Nanobody mutations against a phage tail terminator

The target was the tail terminator of an unclassified Cheoctovirus.

Target sequence: MSGDPLPHRVVRRVDGRDVPEEGSDSAVVSVHTFAASDEAAENEAELTHQRMLELVVNPLVEIPLGGGVVARIDYARVMMKPVLVEYDDDGHLVRHVGRYEIGVQYI

Starting nanobody, numbered sequentially: QVQLQESGGGLVQAGGSLRLSCAASGNLSRFNSMGWYRQAPGKEREFVAGIRRRITAAADSVKGRFTISRDNAKNTVYLQMNSLKPEDTAVYYCAANEAATRLPYWGQGTQVTVSS

Co-folded model of the target and the binder:
């Protein structure tokens, strides 16, 4: 993380509801963006948010998972638009965090 | 049975405009999201633009030139395509996912050809 090229993104699942009997999952993900300056961090966070909005509006996102299993993203929504969160003293990084809910059906 | 029907495709010169329509059978509220995809010869189908409630987004290649909108009274989604380029030549498909079943639906496609 601190040694990675900047800017960069990290996605972490932080909540969700699994419905295995229906082959579905609802995940809440945090998307973190990192940059070396305030301006670069705001730009990277905005670009990342626009990419997530594409997921929100795209009706037919399918991701092959291997073994003949496909994950279909059947909805997404913005829970929290990216906000500035100061990174701690591991480095001089500026961090933004956005939060999104993503519904998945495994097919 | 046809759930989504595209219209408005055709031949247009570069720099021109077209508006595609996607008429849904039934109320648009039955869908979580709707959008447009396109497929050029020899290429994979790619996302163009989508709409869910009041949120819209478009692929980078068409951003600023293509605008998606909808008319709930007519149960129709539109794709306004401006400043068309030969690279936009493709079959354009309307797609939606149904809220209750989460099942995907595709239209049959409409050809857009942009000449130099």
């Amino acid at each position: 993380m601190s040694g990675d090229p900047l800017p960069h993104r990290v996605v972490r699942r932080v909540d969700g509801r699994d419905v295995p009997e229906e082959g579905s999952d609802s995940a809440v993900v945090s998307v973190h963006t990192f940059a070396a300056s305030d301006e670069a961090a705001e730009n990277e966070a905005e670009l990342t948010h626009q990419r997530m909005l594409e997921l929100v509006v795209n009706p037919l996102v399918e991701i092959p998972l291997g073994g003949g299993v496909v994950a279909r993203i059947d909805y997404a929504r913005v829970m929290m638009k990216p906000v500035l969160v100061e990174y701690d003293d591991d480095g001089h990084l500026v961090r933004h965090v956005g939060r999104y809910e993503i519904g998945v059906q495994y097919i | 049975q046809v759930q989504l029907q595209e219209s408005g495709g055709g031949l247009v010169q570069a720099g021109g405009s077209l508006r595609l329509s996607c008429a849904a059978s039934g109320n648009l509220s039955r869908f979580n999201s709707m959008g447009w995809y396109r497929q050029a010869p020899g290429k994979e189908r790619e996302f163009v633009a989508g709409i869910r409630r009041r949120i819209t987004a478009a692929a980078d290649s068409v951003k600023g030139r293509f605008t998606i909108s909808r008319d709930n009274a007519k149960n129709t989604v539109y794709l306004q395509m401006n400043s068309l380029k030969p690279e936009d030549t493709a079959v354009y498909y309307c797609a939606a996912n149904e809220a209750a079943t989460r099942l995907p639906y595709w239209g049959q496609g409409t050809q857009v050809t942009v000449s130099s």

None of these binders was made or tested, so every structure and binding effect is a prediction.

1. From what the model said, Arg102Met with Leu103Asp, both in CDR3, likely enhanced binding. The binder's Arg102 had formed a salt bridge with target Asp74. Methionine gave that up but kept the backbone hydrogen bond to Arg72 and lay against Arg72, Asp74 and Gln105, perhaps a better use of this surface. Position 103 only grazed Arg72 either way. Elsewhere, binder Arg52 gained hydrogen bonds to the backbone of target Val56 and Ile73. Both mutations were kept.

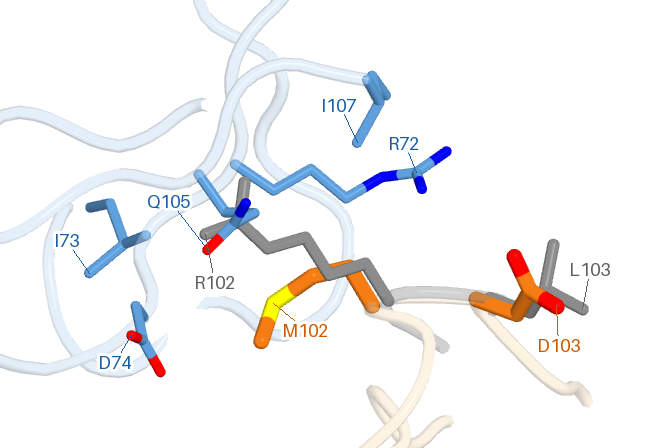
Arg102Met and Leu103Asp near target Arg72, Asp74 and Gln105, with the old binder overlaid on the new pose, old side chains gray, new ones orange and target residues blue. Each close-up shows one of several predicted models, with close polar atoms joined by dashes; some don't hold up in repeat predictions, and the text doesn't count them.

2. Ser33Ala in CDR1, with Arg53Gly and Arg54Ser in CDR2, was a predicted improvement on the best design so far. Alanine rested on target Pro59 as serine had, and may suit that nonpolar ring better. Binder positions 53 and 54 had no lasting target contact before or after, so the contacts leave the gain largely unexplained. All three mutations were carried forward.

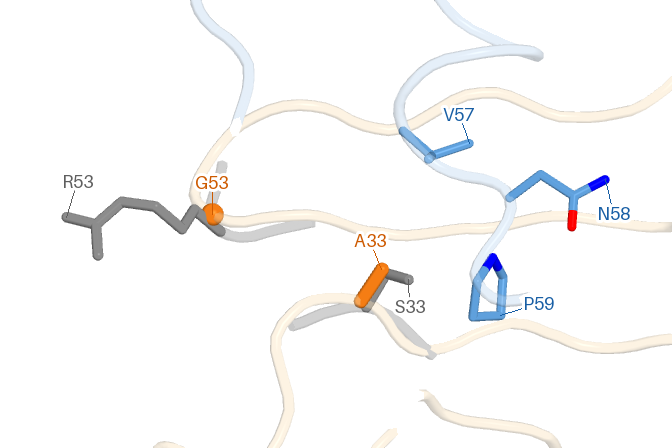
Ser33Ala and Arg53Gly, with target Val57, Asn58 and Pro59.

3. The Ile51Leu and Arg52Lys variant, altered in CDR2, looked in the model like a far worse binder than the best design so far. Position 51 stayed marginal. Arg52 had hydrogen-bonded to the backbone of target Val56, Ile73 and Asp74 while lying against Val57, Ile73 and Tyr75; lysine merely touched Val56. Lysine keeps the charge, but probably could not replace arginine's broad, flat array of hydrogen-bond donors. The pair was dropped.

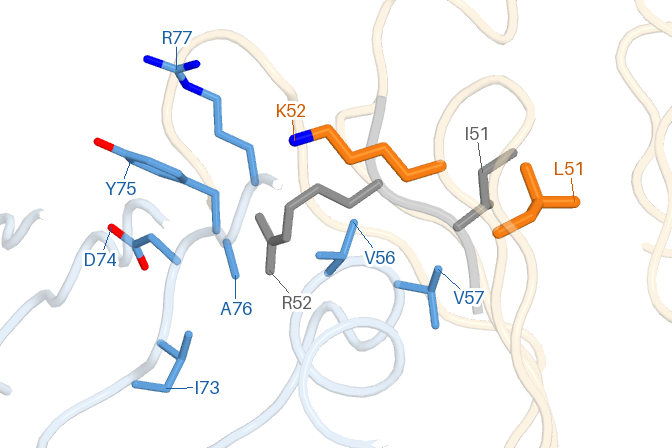
Arg52Lys and Ile51Leu, with target Val56, Val57 and Ile73 to Tyr75.

4. Ile51Thr with Ala57Gly, in CDR2, was predicted to leave binding about the same. The binder's Ala57 had sat against Leu53 and Glu54 on a target helix, which glycine hardly reached, while position 51 still only brushed target Val57. Either the alanine's methyl group mattered little or new contacts, such as binder Phe47 with target Pro59, compensated. Neither mutation was kept.

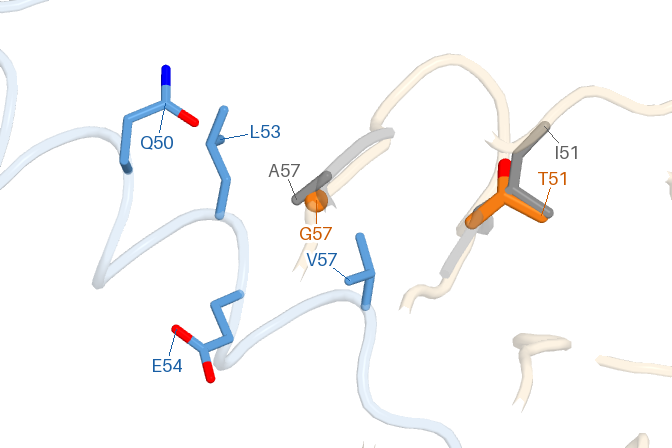
Ala57Gly and Ile51Thr beside target Leu53, Glu54 and Val57.

5. Thr56Pro with Ala57Phe, also in CDR2, was computed to be a large regression. Phenylalanine spread across target Gln50, Leu53, Glu54 and Val57, but binder Ile55 lost its contact with target Val56. The ring may have crowded the helix, or proline, itself hardly touching the target, may have distorted the loop. Touching more residues need not mean fitting better, and both were discarded.

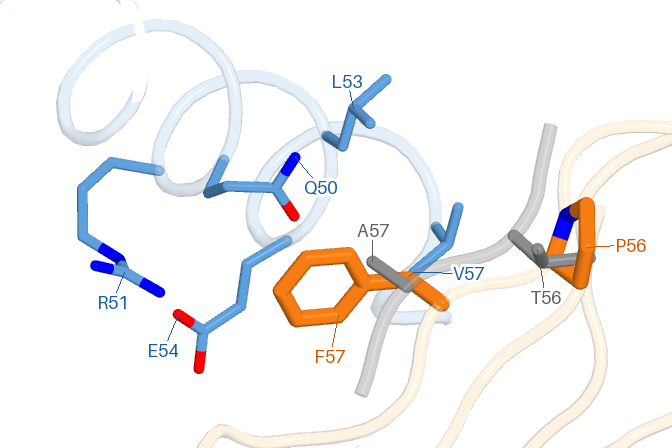
Ala57Phe and Thr56Pro against target Gln50, Leu53, Glu54 and Val57.

6. The variant with Ile51Tyr and Ala58Leu in CDR2 and Ala95Trp in CDR3 looked like a much weaker binder in the prediction. Position 51 remained peripheral, and position 58 lost its backbone hydrogen bond to target Gln50. Ala95 had touched target Leu60, whereas tryptophan met Pro59, which binder Ala33 no longer contacted. The added bulk plausibly disturbed a close fit, though no single mutation can be blamed. None was retained.

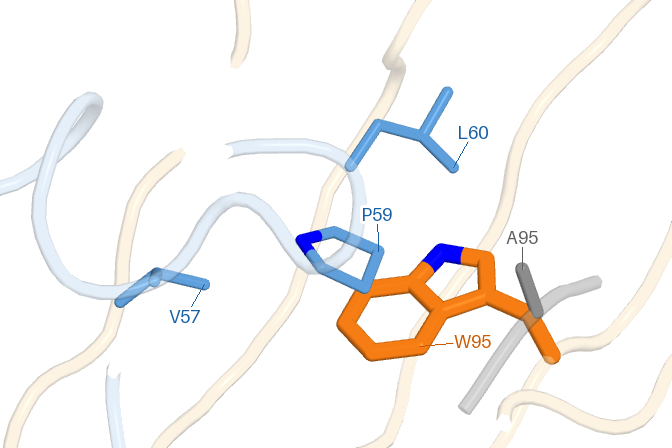
Ala95Trp near target Val57, Pro59 and Leu60.

7. According to the model, Gly50Ser in CDR2 with Ala95Ser in CDR3 likely diminished binding greatly. Gly50 had lain just within reach of target Val57, and Ala95 against Leu60. The variant could not be placed reliably, so its contacts are unknown. Hydroxyl groups may be costly beside these nonpolar side chains if they find no hydrogen-bond partner. The pair was set aside.

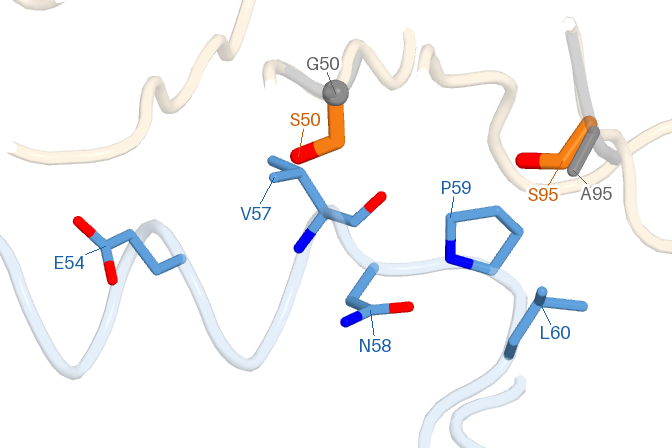
Gly50Ser and Ala95Ser overlaid on the earlier design's pose, near target Val57, Pro59 and Leu60.

8. Gly50Phe with the CDR3 mutation Asn97Ser was a steep predicted regression. Asn97 had rested on target Pro59 and hydrogen-bonded to its backbone, but the variant had no dependable pose to compare. Together with step 7, this suggested little room for a side chain at binder position 50, although neither step changed it alone. Both mutations were dropped.

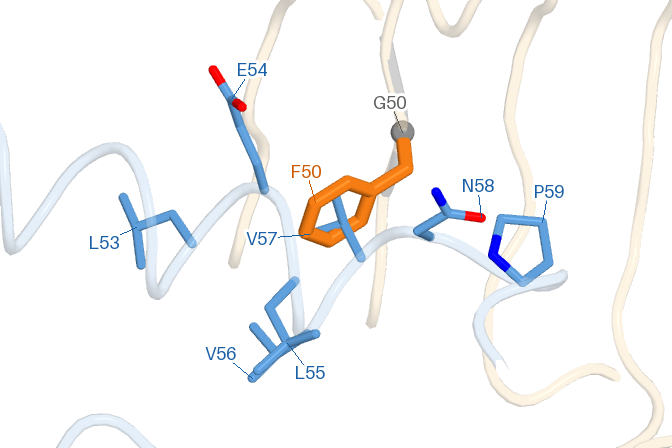
Gly50Phe overlaid on the earlier design's pose, beside target Leu53 to Pro59.

9. The variant with Met34Glu in CDR1 and Asn97Ile looked, as modelled, neither better nor worse than the best design so far. Position 34 only skimmed target Val57 and Pro59 in either form. Isoleucine gave up asparagine's hydrogen bond but lay against both Pro59 and Arg72, possibly an even trade of polar for nonpolar contact. Neither was adopted.

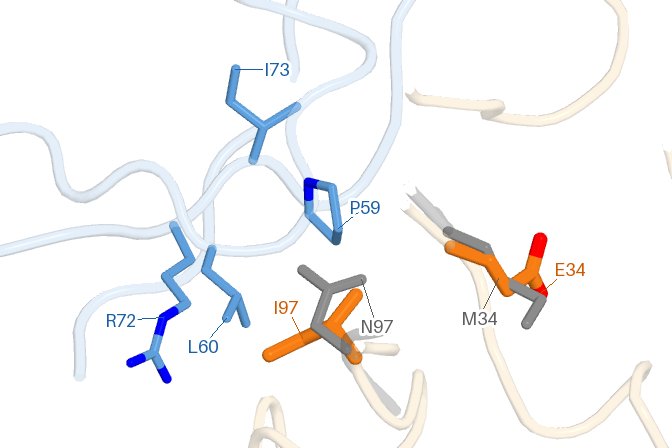
Asn97Ile and Met34Glu, with target Pro59, Leu60 and Arg72.

10. Ile51Phe with Asn97Ser likely had little effect on binding, by the model's account. Even phenylalanine at 51 scarcely reached target Val57, and Ser97 stayed on Pro59 without the backbone hydrogen bond. That bond thus seemed dispensable, and serine's acceptability here pointed to Gly50Phe as the likelier problem in step 8. The design stayed as it was.

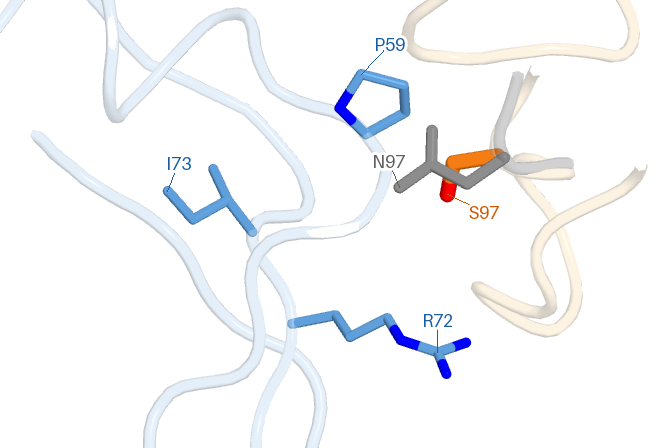
Asn97Ser near target Pro59, Arg72 and Ile73.

11. Asn97Ser with Pro104Asp, both in CDR3, brought essentially no predicted change. Pro104 had leaned on target Arg72; aspartate formed a salt bridge with it and touched Leu60, while Ser97 also hydrogen-bonded to Arg72. However, binder Asn32 and Lys63 lost hydrogen bonds to target Asp74 and Gln50. Those losses, or the cost of stripping water from charged groups, may have cancelled the benefit. Neither mutation was kept.

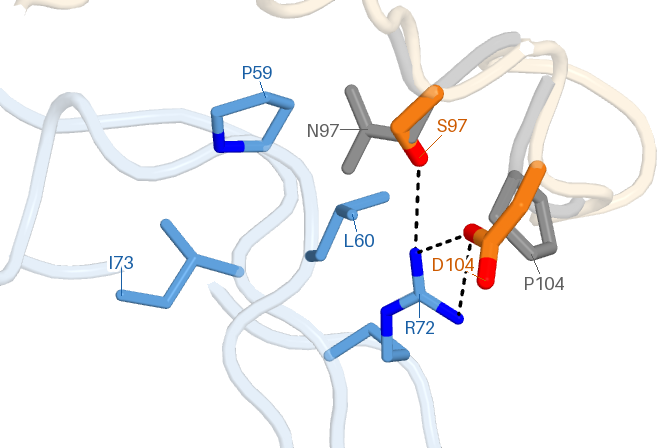
Asn97Ser and Pro104Asp around target Pro59, Leu60 and Arg72.

12. The Ala33Thr and Met102Arg variant looked like a far poorer binder in the model, with no trustworthy pose. It replaced the alanine on target Pro59 and the methionine on Asp74 and Gln105. Arginine at 102 had been compatible with a defined pose in the starting design, so branched threonine may have crowded Pro59. Both were discarded.

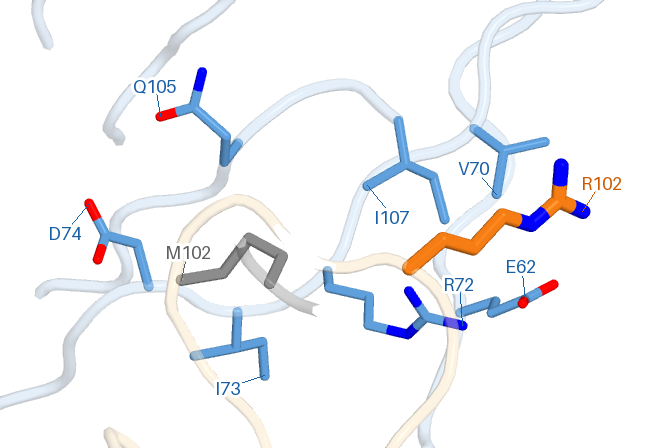
Met102Arg overlaid on the earlier design's pose, near target Arg72, Asp74 and Gln105.

13. The model indicated that Arg52Lys with Asn97Pro likely weakened binding sharply. Lysine hydrogen-bonded to the backbone of target Ala76 in place of arginine's network with Val56, Ile73 and Asp74, and Pro97 lost steady contact with the target. Proline may have contributed, but the echo of step 3 strengthened the case for arginine at 52. The pair was dropped.

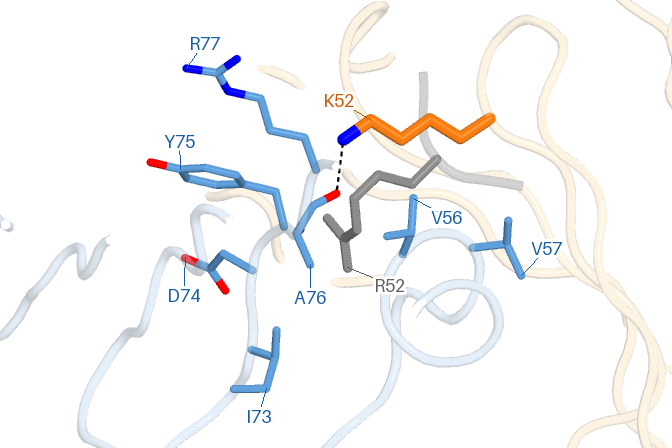
Arg52Lys among target Val56, Ile73, Asp74 and Ala76.

14. Ala33Ser, Thr56Trp and Ala57Ile together were a large computed regression, and the variant's placement was too uncertain to read contacts. Serine at 33 had been accommodated earlier, so suspicion fell on the larger CDR2 residues facing the target helix around Leu53. Step 5 had also enlarged binder position 57, but both steps changed 56 too. None was carried forward.

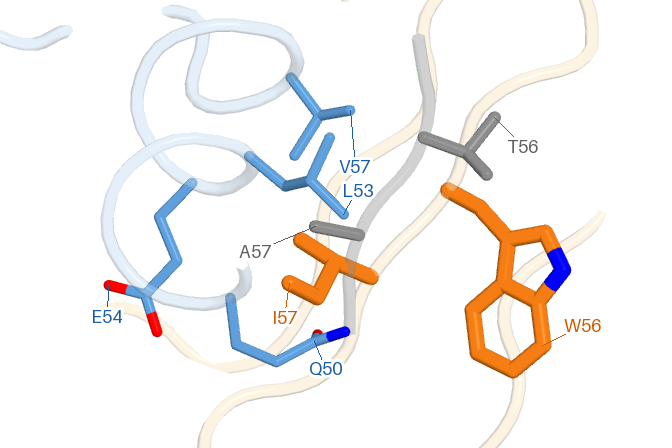
Ala57Ile and Thr56Trp, with target Gln50, Leu53, Glu54 and Val57.

15. The Ala33Ser and Met102Arg variant, which restored two starting residues, looked like a worse binder in the prediction. Serine still met target Pro59. Arginine kept the backbone hydrogen bond to Arg72 but left Asp74 and Gln105 for Ile107, forming no salt bridge. This variant differed from that of step 12 only at position 33, so threonine there appeared more harmful than serine. Ala33 and Met102 stayed.

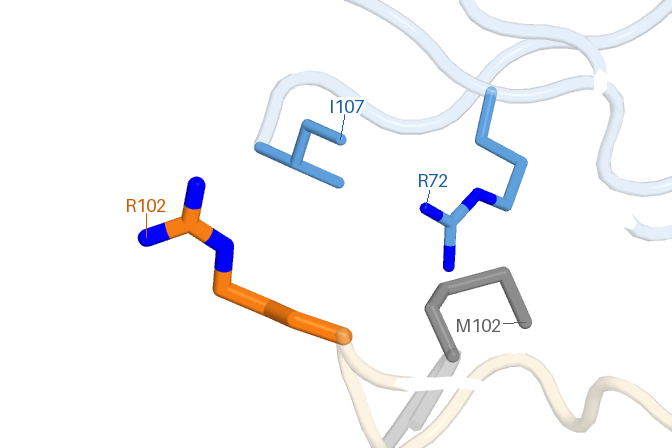
Met102Arg by target Arg72 and Ile107, with the old binder overlaid on the new pose.

16. From what the model said, Ala33Trp with Ala96Val and Met102Tyr in CDR3 likely diminished binding severely. No convincing pose emerged. Both alanines had been near target Pro59, with Ala96 only grazing it, and tyrosine replaced a flexible side chain with a rigid ring. Crowding at 33 would agree with step 12, but the three effects could not be separated. All were dropped.

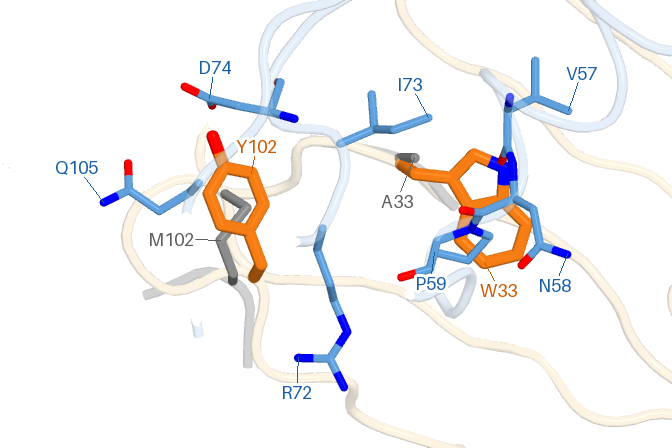
Met102Tyr and Ala33Trp overlaid on the earlier design's pose, near target Pro59, Arg72 and Asp74.

17. Ala59Lys in CDR2 with Asn97Leu was a predicted improvement on the best design so far. Lysine only brushed target Gln50 and Glu54, though its charge could complement the glutamate. Leucine traded asparagine's hydrogen bond for contact with target Pro59, Leu60 and Arg72, reaching the Leu60 that isoleucine had missed in step 9. Fuller nonpolar packing may have helped, even as binder Asp60 lost its salt bridge to target Arg51. Both mutations were kept, and neither can claim sole credit.

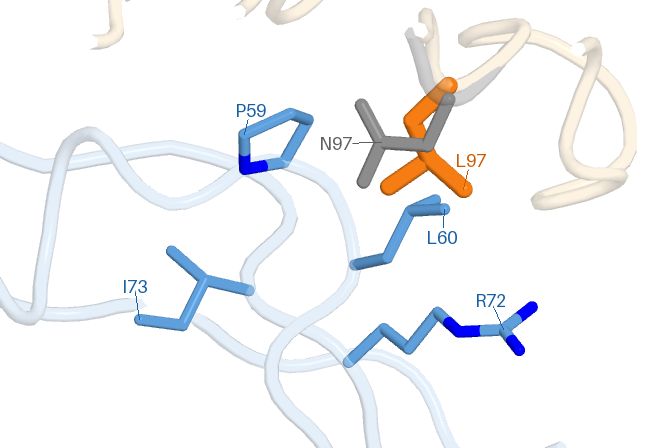
Asn97Leu against target Pro59, Leu60 and Arg72.

The best design overall came from step 17 and carried Ser33Ala, Arg53Gly, Arg54Ser, Ala59Lys, Asn97Leu, Arg102Met and Leu103Asp. It was predicted to bind far better than the starting nanobody, with moderate confidence in the modelled interface.

Final sequence: QVQLQESGGGLVQAGGSLRLSCAASGNLSRFNAMGWYRQAPGKEREFVAGIRGSITAAKDSVKGRFTISRDNAKNTVYLQMNSLKPEDTAVYYCAALEAATMDPYWGQGTQVTVSS

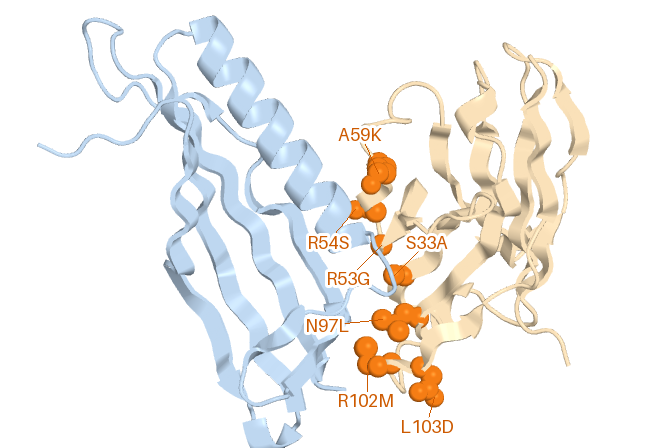
The final complex, with the target pale blue, the binder pale orange and side chains that differ from the start as orange spheres.

For this target, the predictions favor close, mostly nonpolar cover over its Val57, Pro59 and Leu60, supplied by binder Ala33, Tyr37, Phe47, Ala95, Leu97, Pro104 and Trp106. They favor arginine at binder position 52 to hydrogen-bond with the target backbone at Val56, Ile73 and Asp74, with Asn32 also engaging Asp74. At 102 they favor flexible, uncharged methionine along target Asp74, Gln105 and Ile107. Binder position 51 seemed comparatively tolerant, and an added salt bridge to target Arg72 brought no net predicted gain.

The predictions argue against lysine at binder position 52 and against enlarging the small residues at 33, 50, 57 and 95. Since the mutations came in groups, these preferences are inferences from patterns across the steps.